The binder covers a helical face of the target, where glutamates lie among small alanine and threonine side chains, and reaches the edge of a neighboring strand. The target is a DUF4936 domain-containing protein from Orrella marina, and the binder is a 118-residue nanobody.

Target sequence: MGTGRTCKGACRVFLFVYYKFIAQAYPSIATQLAELETTVHERFPEVSIRLLRRPEADSSGQQTWMEMYEIQGRDLPGLQSLLSELVDRLGLPPKRAIEVFIAPGE

Starting nanobody: QVQLVESGGGLVRPGGSLRLSCAASGSDFVFPLMGWYRQAPGKQRELVARIYLSGTTKYADSVKGRFTISRDNAKNAVYLQMNSLKPEDTAVYYCNALLRVGTSKLYWGQGTQVTVSS

Co-folded model of the target and the binder:
Amino acid sequence: MGTGRTCKGACRVFLFVYYKFIAQAYPSIATQLAELETTVHERFPEVSIRLLRRPEADSSGQQTWMEMYEIQGRDLPGLQSLLSELVDRLGLPPKRAIEVFIAPGE
Amino acid sequence: QVQLVESGGGLVRPGGSLRLSCAASGSDFVFPLMGWYRQAPGKQRELVARIYLSGTTKYADSVKGRFTISRDNAKNAVYLQMNSLKPEDTAVYYCNALLRVGTSKLYWGQGTQVTVSS
Repeated sequence: MGTGRTCKGACRVFLFVYYKFIAQAYPSIATQLAELETTVHERFPEVSIRLLRRPEADSSGQQTWMEMYEIQGRDLPGLQSLLSELVDRLGLPPKRAIEVFIAPGE
Repeated sequence: QVQLVESGGGLVRPGGSLRLSCAASGSDFVFPLMGWYRQAPGKQRELVARIYLSGTTKYADSVKGRFTISRDNAKNAVYLQMNSLKPEDTAVYYCNALLRVGTSKLYWGQGTQVTVSS
């Protein structure tokens, strides 16, 4: 049994980042996400990234998008720091829900 | 699955021009982002230029006004026109491309040497 404080360095971690936005307020979001993805892949070559969205806007017209990252546990702090910098620099939606998971058998 | 192949490198005198080409094979998909990077001996690889599917471009400050990136989506190709070449442009040039099929992946070419020397 490990220390129990954090996922060990070799453990896979799943970071889920999701947010809502009105499409008209973010007309360049697809371009900015491509730059974000490229930057993350350059810094963390083993990262897995998947982009998802809800099929429909909600009743107030908001889109919901999700960025799912799979990464080694030791890289999670660096990834979160980089994502924070990119969100600010690229002007991506700033209000985000962030959730961290590991596999149930860890 | 996706293979990127660069060409067009070579030896050129200062003030000269070269045109680099990079073609993707093994996929009919359109790439949201393609780009050129370079690495000189003993230095870290650095961004030279990016081009997005929208046609938007981005350049390193050191090459603005001298280099032009373009793409041909029908051929899945990206190009770098390099004018007014300087000795400090000497490097191995790599193309890359972002693809989203399932997960997002960044693909790299093998590199092509550009040498600017009298």

Every structure and every effect on binding described here comes from computation, not experiment. Numbering runs sequentially along each chain, without an antibody scheme, and residues belong to the binder unless marked as the target's. Each trial is compared with its parent, the best design so far.

## Trial 1

Problem: What happens when p.Leu33Phe in CDR1 joins p.Tyr52Ser and p.Ser54Tyr in CDR2?

Solution: Binding is predicted to weaken greatly. Tyr52 lies against target Thr31, Ala34 and Glu35 and hydrogen-bonds to that glutamate, whereas serine only grazes target Thr31. Phe33 meets those same residues but leaves target Thr38, and Tyr54 finds no lasting partner. The new rings apparently cannot replace the old one, and the parent stays.

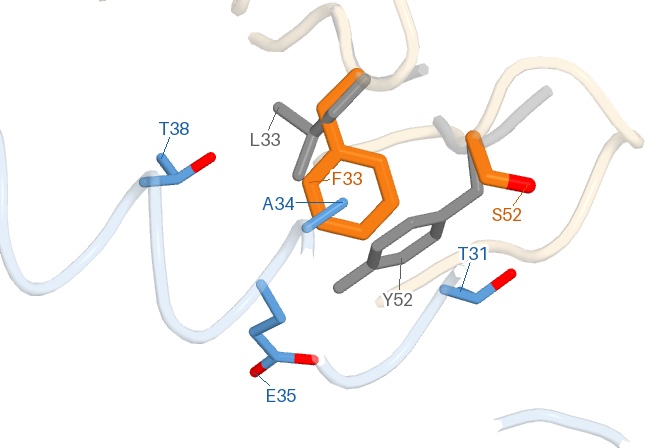
Substitutions p.Leu33Phe and p.Tyr52Ser, with old side chains gray, new ones orange, and target Thr31, Ala34, Glu35 and Thr38 blue. Throughout, dashed lines are the polar contacts of just the one model drawn; some don't hold up in repeat predictions, and the text doesn't count them.

## Trial 2

Problem: How does p.Leu33Phe fare alongside p.Leu106Ser in CDR3?

Solution: The pair is predicted to destabilize the complex severely. In the parent, Leu33 rests on target Ala34 and Thr38, and Leu106 on target Thr38 and His41. The variant cannot be placed reliably. Serine probably leaves that helical patch uncovered, though phenylalanine may share the blame.

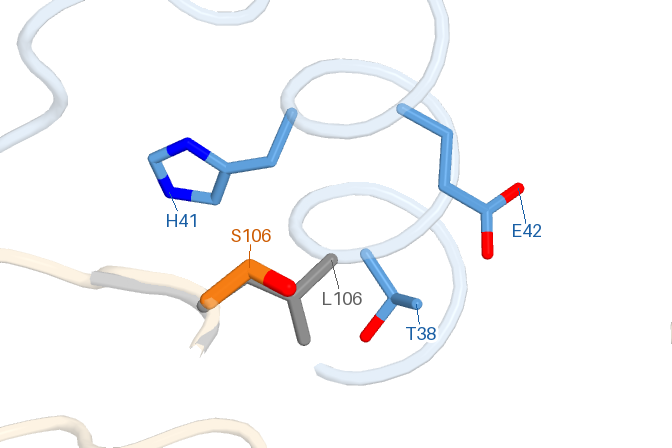
Substitution p.Leu106Ser, overlaid on the parent's pose, with target Thr38, His41 and Glu42.

## Trial 3

Problem: What do the histidines introduced by p.Tyr52His and p.Arg100His do?

Solution: They are predicted to weaken binding sharply. His52 still touches target Thr31 but loses target Ala34 and Glu35. In CDR3, Arg100 forms a salt bridge with target Glu37 and reaches target Leu51, while His100 offers only a hydrogen bond to the glutamate. Shorter reach and lost charge are likely causes.

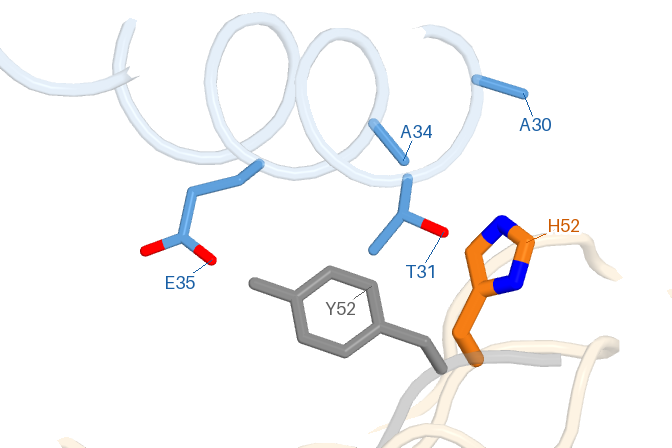
Substitution p.Tyr52His beside target Ala30, Thr31, Ala34 and Glu35.

## Trial 4

Problem: What follows from p.Pro32Leu in CDR1 with p.Leu98Pro and p.Leu106Asp in CDR3?

Solution: A large destabilization of the complex is predicted, with no dependable binding geometry. Pro32 hardly meets the target, but Leu98 covers target Ala34 and Glu37, and Leu106 the next helical turn. Proline may distort the loop, and aspartate would bring negative charge to an acidic surface.

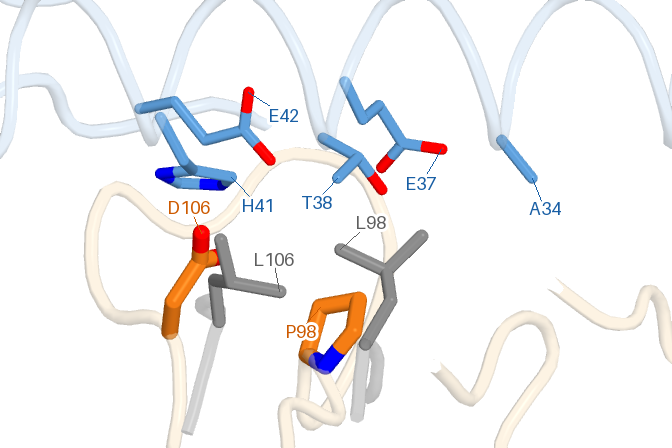
Substitutions p.Leu98Pro and p.Leu106Asp on the parent's pose, with target Ala34, Glu37, Thr38 and His41.

## Trial 5

Problem: How does the design respond to p.Arg100Lys, p.Lys105Asn and p.Leu106Asn, all in CDR3?

Solution: Predicted binding is far weaker, and the variant's placement is uncertain. Lysine keeps the charge that pairs with target Glu37 but lacks arginine's broad hydrogen-bonding group. Lys105 only brushes target His41. Another polar replacement for Leu106 is a plausible cause, although it is not tested alone.

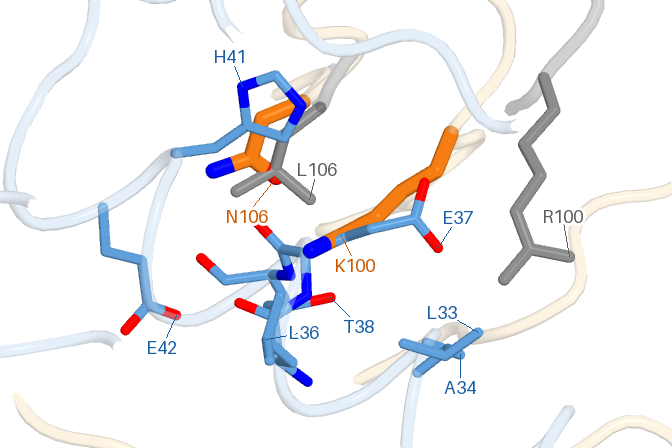
Substitutions p.Arg100Lys and p.Leu106Asn on the parent's pose, near target Ala34, Glu37, Thr38 and His41.

## Trial 6

Problem: What if all three CDRs change, through p.Leu33His, p.Arg50Pro and p.Leu98His?

Solution: The combination is predicted to destabilize the complex greatly. It puts polar rings in place of both leucines around target Ala34 and removes the arginine that pairs with target Glu35 and Glu42. No trustworthy arrangement emerges, so lost packing, lost charge and backbone strain all remain possible explanations.

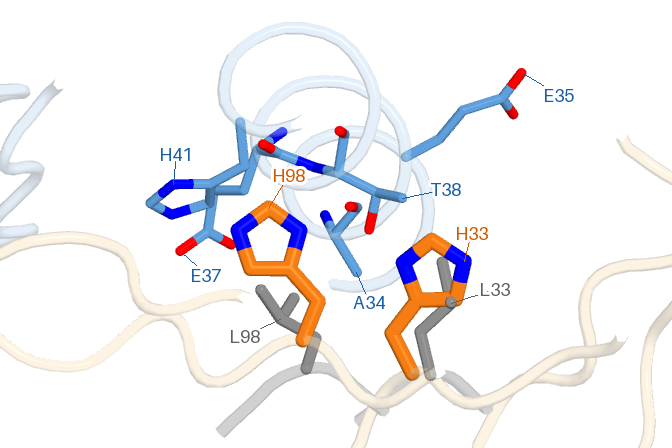
Substitutions p.Leu98His and p.Leu33His on the parent's pose, with target Ala34, Glu35, Glu37 and Thr38.

## Trial 7

Problem: What comes of p.Arg50Tyr in CDR2 with p.Thr103Pro in CDR3?

Solution: Together they are predicted to strengthen binding. Position 50 trades salt bridges to target Glu35 and Glu42 for ring packing against target Glu35 and Thr38. Pro103 settles against target Arg50 on the strand, which threonine only skims. Framework Arg45 now pairs with target Glu42, and Arg100 hydrogen-bonds to the backbone of target Ala30, although Tyr37 loses its hydrogen bond to target Glu42. The gains seem to outweigh the losses, with neither substitution separately creditable. This design becomes the parent.

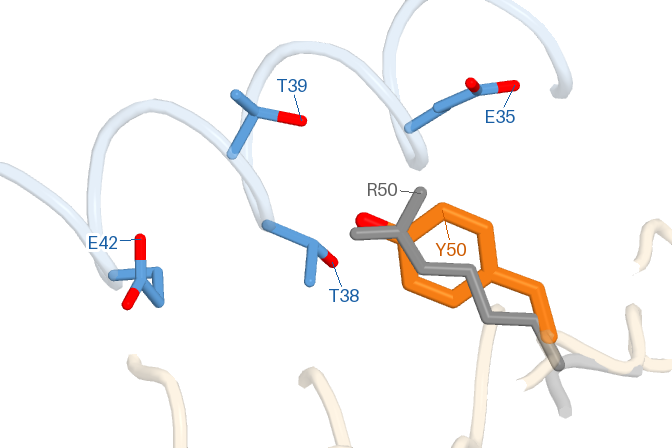
Substitution p.Arg50Tyr with target Glu35, Thr38, Thr39 and Glu42.

## Trial 8

Problem: What is the effect of p.Tyr50Arg combined with p.Pro103Ala?

Solution: It is predicted to weaken binding. Arginine regains its salt bridges to target Glu35 and Glu42, but the ring packing and the Arg45 salt bridge disappear. Ala103 still touches target Arg50. This suggests that covering the helix matters more than charge at position 50, though losing proline's rigidity may contribute.

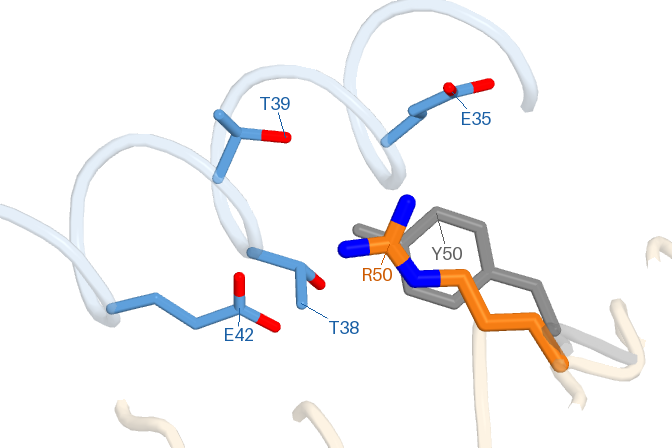
Substitution p.Tyr50Arg facing target Glu35, Thr38, Thr39 and Glu42.

## Trial 9

Problem: How do the larger side chains of p.Tyr50Trp and p.Pro103Arg fare?

Solution: They are predicted to destabilize the complex. Tryptophan covers target Glu35 and Thr38 as tyrosine does, but Arg45 loses its salt bridge. Arg103 gains a hydrogen bond to target Ser48 and a salt bridge to target Glu70, yet sits close to target Arg50. Repulsion between the arginines may offset those gains.

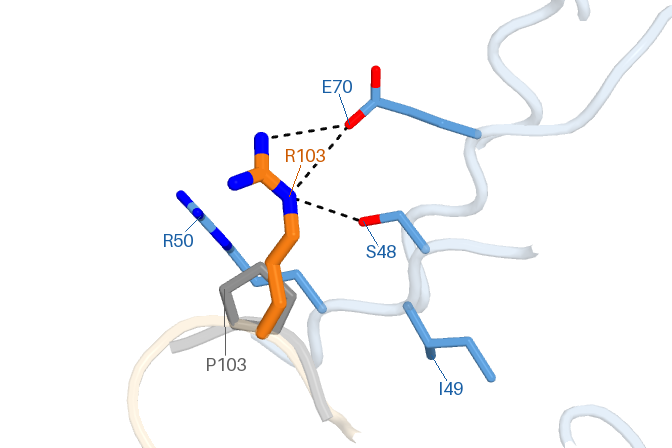
Substitution p.Pro103Arg among target Ser48, Ile49, Arg50 and Glu70.

## Trial 10

Problem: What results from p.Leu33Pro with p.Lys58Ile in CDR2?

Solution: Much weaker binding is predicted, without a reliable docked structure. The parent's Leu33 lies against target Ala34, Glu35 and Thr38, and Lys58 forms a salt bridge with target Glu35. Isoleucine cannot supply that charge, and proline may reshape CDR1.

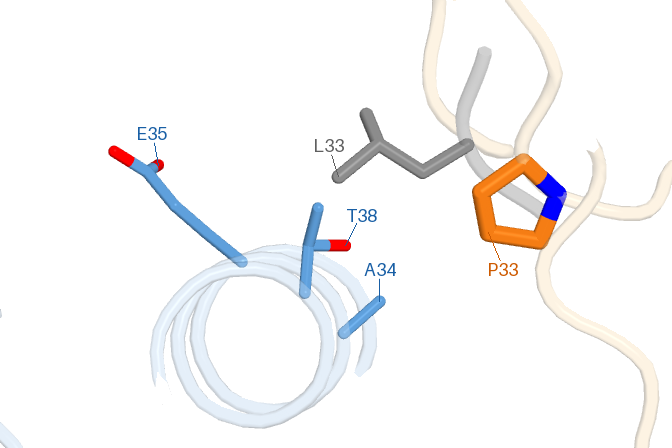
Substitution p.Leu33Pro near target Ala34, Glu35 and Thr38.

## Trial 11

Problem: What do p.Leu33Ile, p.Tyr52Phe and p.Ser54Asp do together?

Solution: They are predicted to stabilize the complex, and all are carried forward in the new parent. Ile33 keeps target Ala34 and Glu35 but releases target Thr38. Phe52 stays on target Thr31 and exchanges its hydrogen bond to target Glu35 for packing, so the hydroxyl appears dispensable. Position 54 has no persistent contact before or after. A better nonpolar fit is possible, but the contacts do not clearly explain the gain.

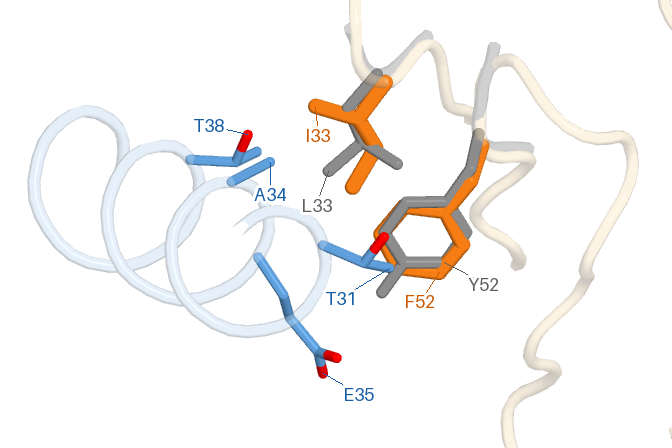
Substitutions p.Leu33Ile and p.Tyr52Phe with target Thr31, Ala34, Glu35 and Thr38.

## Trial 12

Problem: Where do p.Val30Ile and p.Ile33Ala in CDR1, plus p.Val101Gly in CDR3, leave the design?

Solution: Predicted binding is about the same, and the parent is retained. Positions 30 and 101 make no lasting contact in either design. Ala33 only grazes the helix, and Tyr50 loses its packing on target Glu35 and a hydrogen bond to target Thr39. In possible compensation, Phe52 reaches target Ala34 and Asp54 hydrogen-bonds to target Thr31.

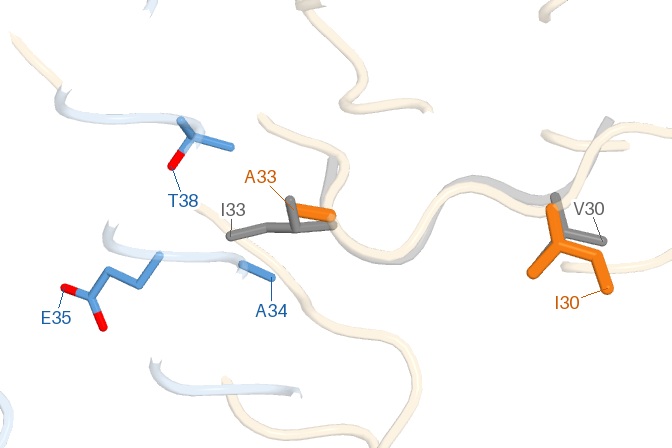
Substitutions p.Ile33Ala and p.Val30Ile with target Ala34, Glu35 and Thr38.

## Trial 13

Problem: What happens when p.Val101Gly accompanies p.Thr57Lys in CDR2?

Solution: This pair is predicted to weaken binding greatly, leaving no credible placement. Neither Thr57 nor Val101 steadily touches the target, so contacts do not explain the result. Glycine is tolerated in trial 12, which casts suspicion on lysine or on the combination.

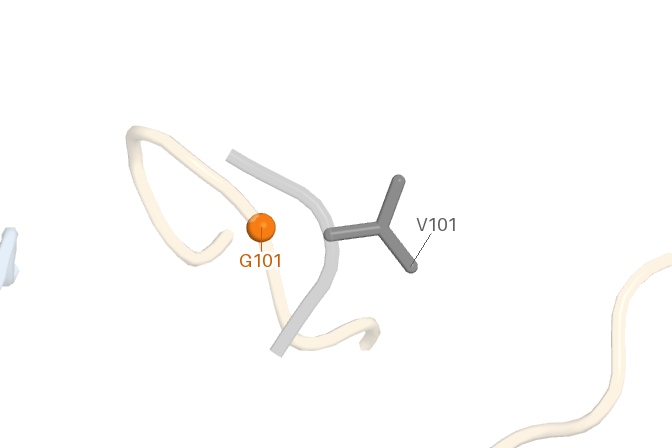
Substitution p.Val101Gly, with no target residue near enough to draw.

## Trial 14

Problem: How do p.Pro32Asn in CDR1 and p.Leu99Gln in CDR3 affect the complex?

Solution: They are predicted to destabilize it severely, and its geometry becomes uncertain. Pro32 merely brushes target Ala34, and Leu99 has no regular target partner. Either might instead support the loop shapes that position their neighbors Ile33, Leu98 and Arg100.

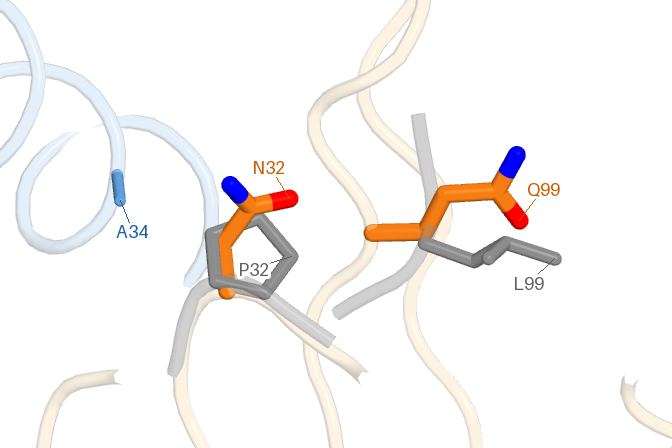
Substitutions p.Pro32Asn and p.Leu99Gln on the parent's pose, with target Ala34.

## Trial 15

Problem: What about pairing p.Pro32Asn with p.Thr57Lys?

Solution: Binding is predicted to weaken. Neither new side chain holds a target contact, but their surroundings shift. Ile33 leaves target Glu35 and Tyr50 loses its hydrogen bond to target Thr39, while Phe52 and Arg100 gain some packing. The effect appears indirect. Because the loss is smaller than in trials 13 and 14, the accompanying substitutions probably matter there.

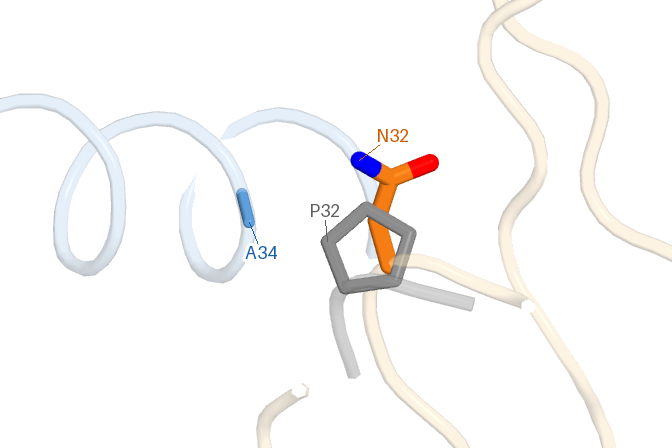
Substitution p.Pro32Asn beside target Ala34.

## Trial 16

Problem: What changes with p.Ile33Asn and p.Phe52Leu?

Solution: The complex is predicted to be less stable. Asn33 hydrogen-bonds to target Thr38 but gives up packing on target Ala34 and Glu35, and Leu52 retains only target Thr31. Tyr50 gains a hydrogen bond to target Glu35 while losing target Thr38 and Thr39. The new polar contacts seem a poor exchange for the lost coverage.

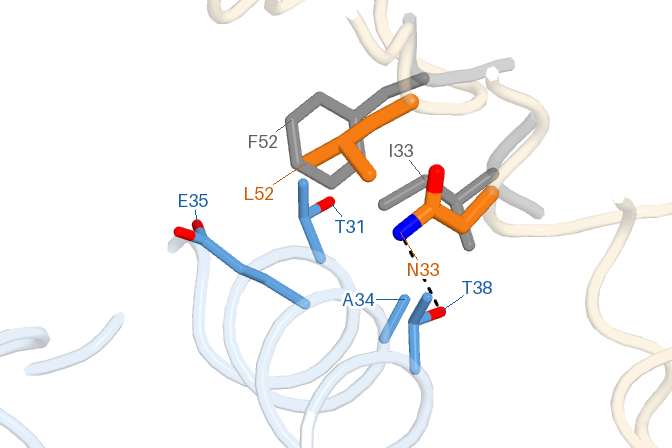
Substitutions p.Ile33Asn and p.Phe52Leu with target Thr31, Ala34, Glu35 and Thr38.

## Trial 17

Problem: How do p.Ile33Ala and p.Val101Gly behave with Val30 left in place?

Solution: They are predicted to leave binding essentially unchanged, so the parent stays. As in trial 12, alanine scarcely reaches the helix, while Phe52 gains target Ala34 and Asp54 gains target Thr31. The match suggests that p.Val30Ile makes little difference.

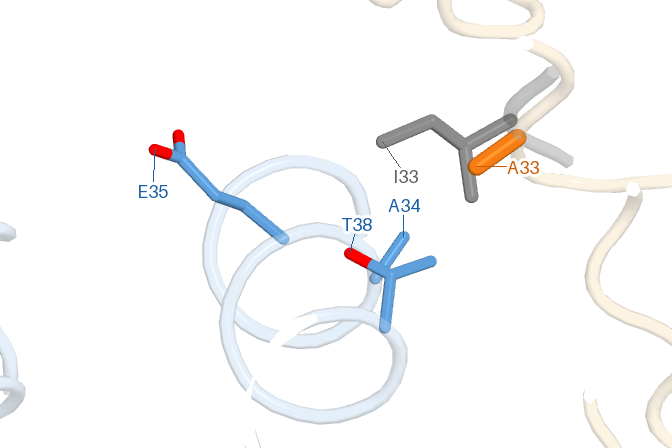
Substitution p.Ile33Ala near target Ala34, Glu35 and Thr38.

## What the target wants

The best design comes from trial 11 and is predicted to bind far more strongly than the starting nanobody. It carries p.Leu33Ile, p.Arg50Tyr, p.Tyr52Phe, p.Ser54Asp and p.Thr103Pro.

Final sequence: QVQLVESGGGLVRPGGSLRLSCAASGSDFVFPIMGWYRQAPGKQRELVAYIFLDGTTKYADSVKGRFTISRDNAKNAVYLQMNSLKPEDTAVYYCNALLRVGPSKLYWGQGTQVTVSS

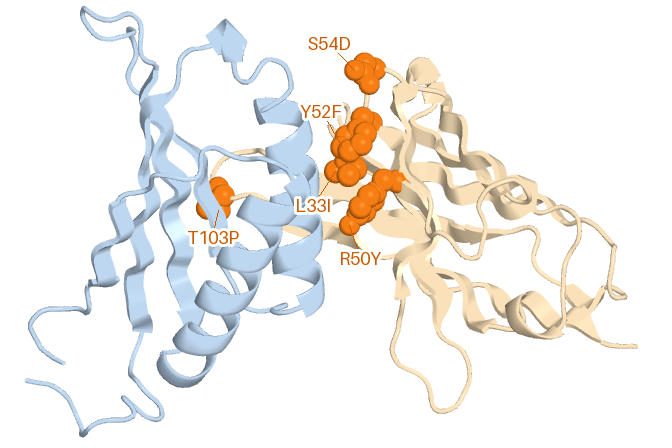
The whole final complex, with the target pale blue, the binder pale orange and side chains that differ from the start as orange spheres.

The predictions favor nonpolar and aromatic cover along the helix. Ile33, Tyr50 and Phe52 cover target Thr31, Ala34, Glu35 and Thr38, while Leu98 and Leu106 extend the patch to target Glu37 and His41, and framework Tyr37 and Trp108 meet target Glu42. Positive side chains complement the acids: Lys58 pairs with target Glu35, Arg100 with target Glu37, and Arg45 with target Glu42. At the strand, Pro103 rests on target Arg50 and the backbone of Ser104 bonds to that of target Ile49. Ser104 also hydrogen-bonds to target Glu37 and His41.

Because the substitutions come in groups, advice on single positions is inference. The predictions favor tyrosine at 50, phenylalanine at 52 and an aliphatic residue at 33, where alanine can be tolerated. They disfavor designs with smaller residues at 52, polar replacements at 33, 98 or 106, proline at 33, 50 or 98, or positive charge beside target Arg50. They also favor keeping Pro32, Thr57 and Leu99, which may support the interface despite making little or no contact with the target.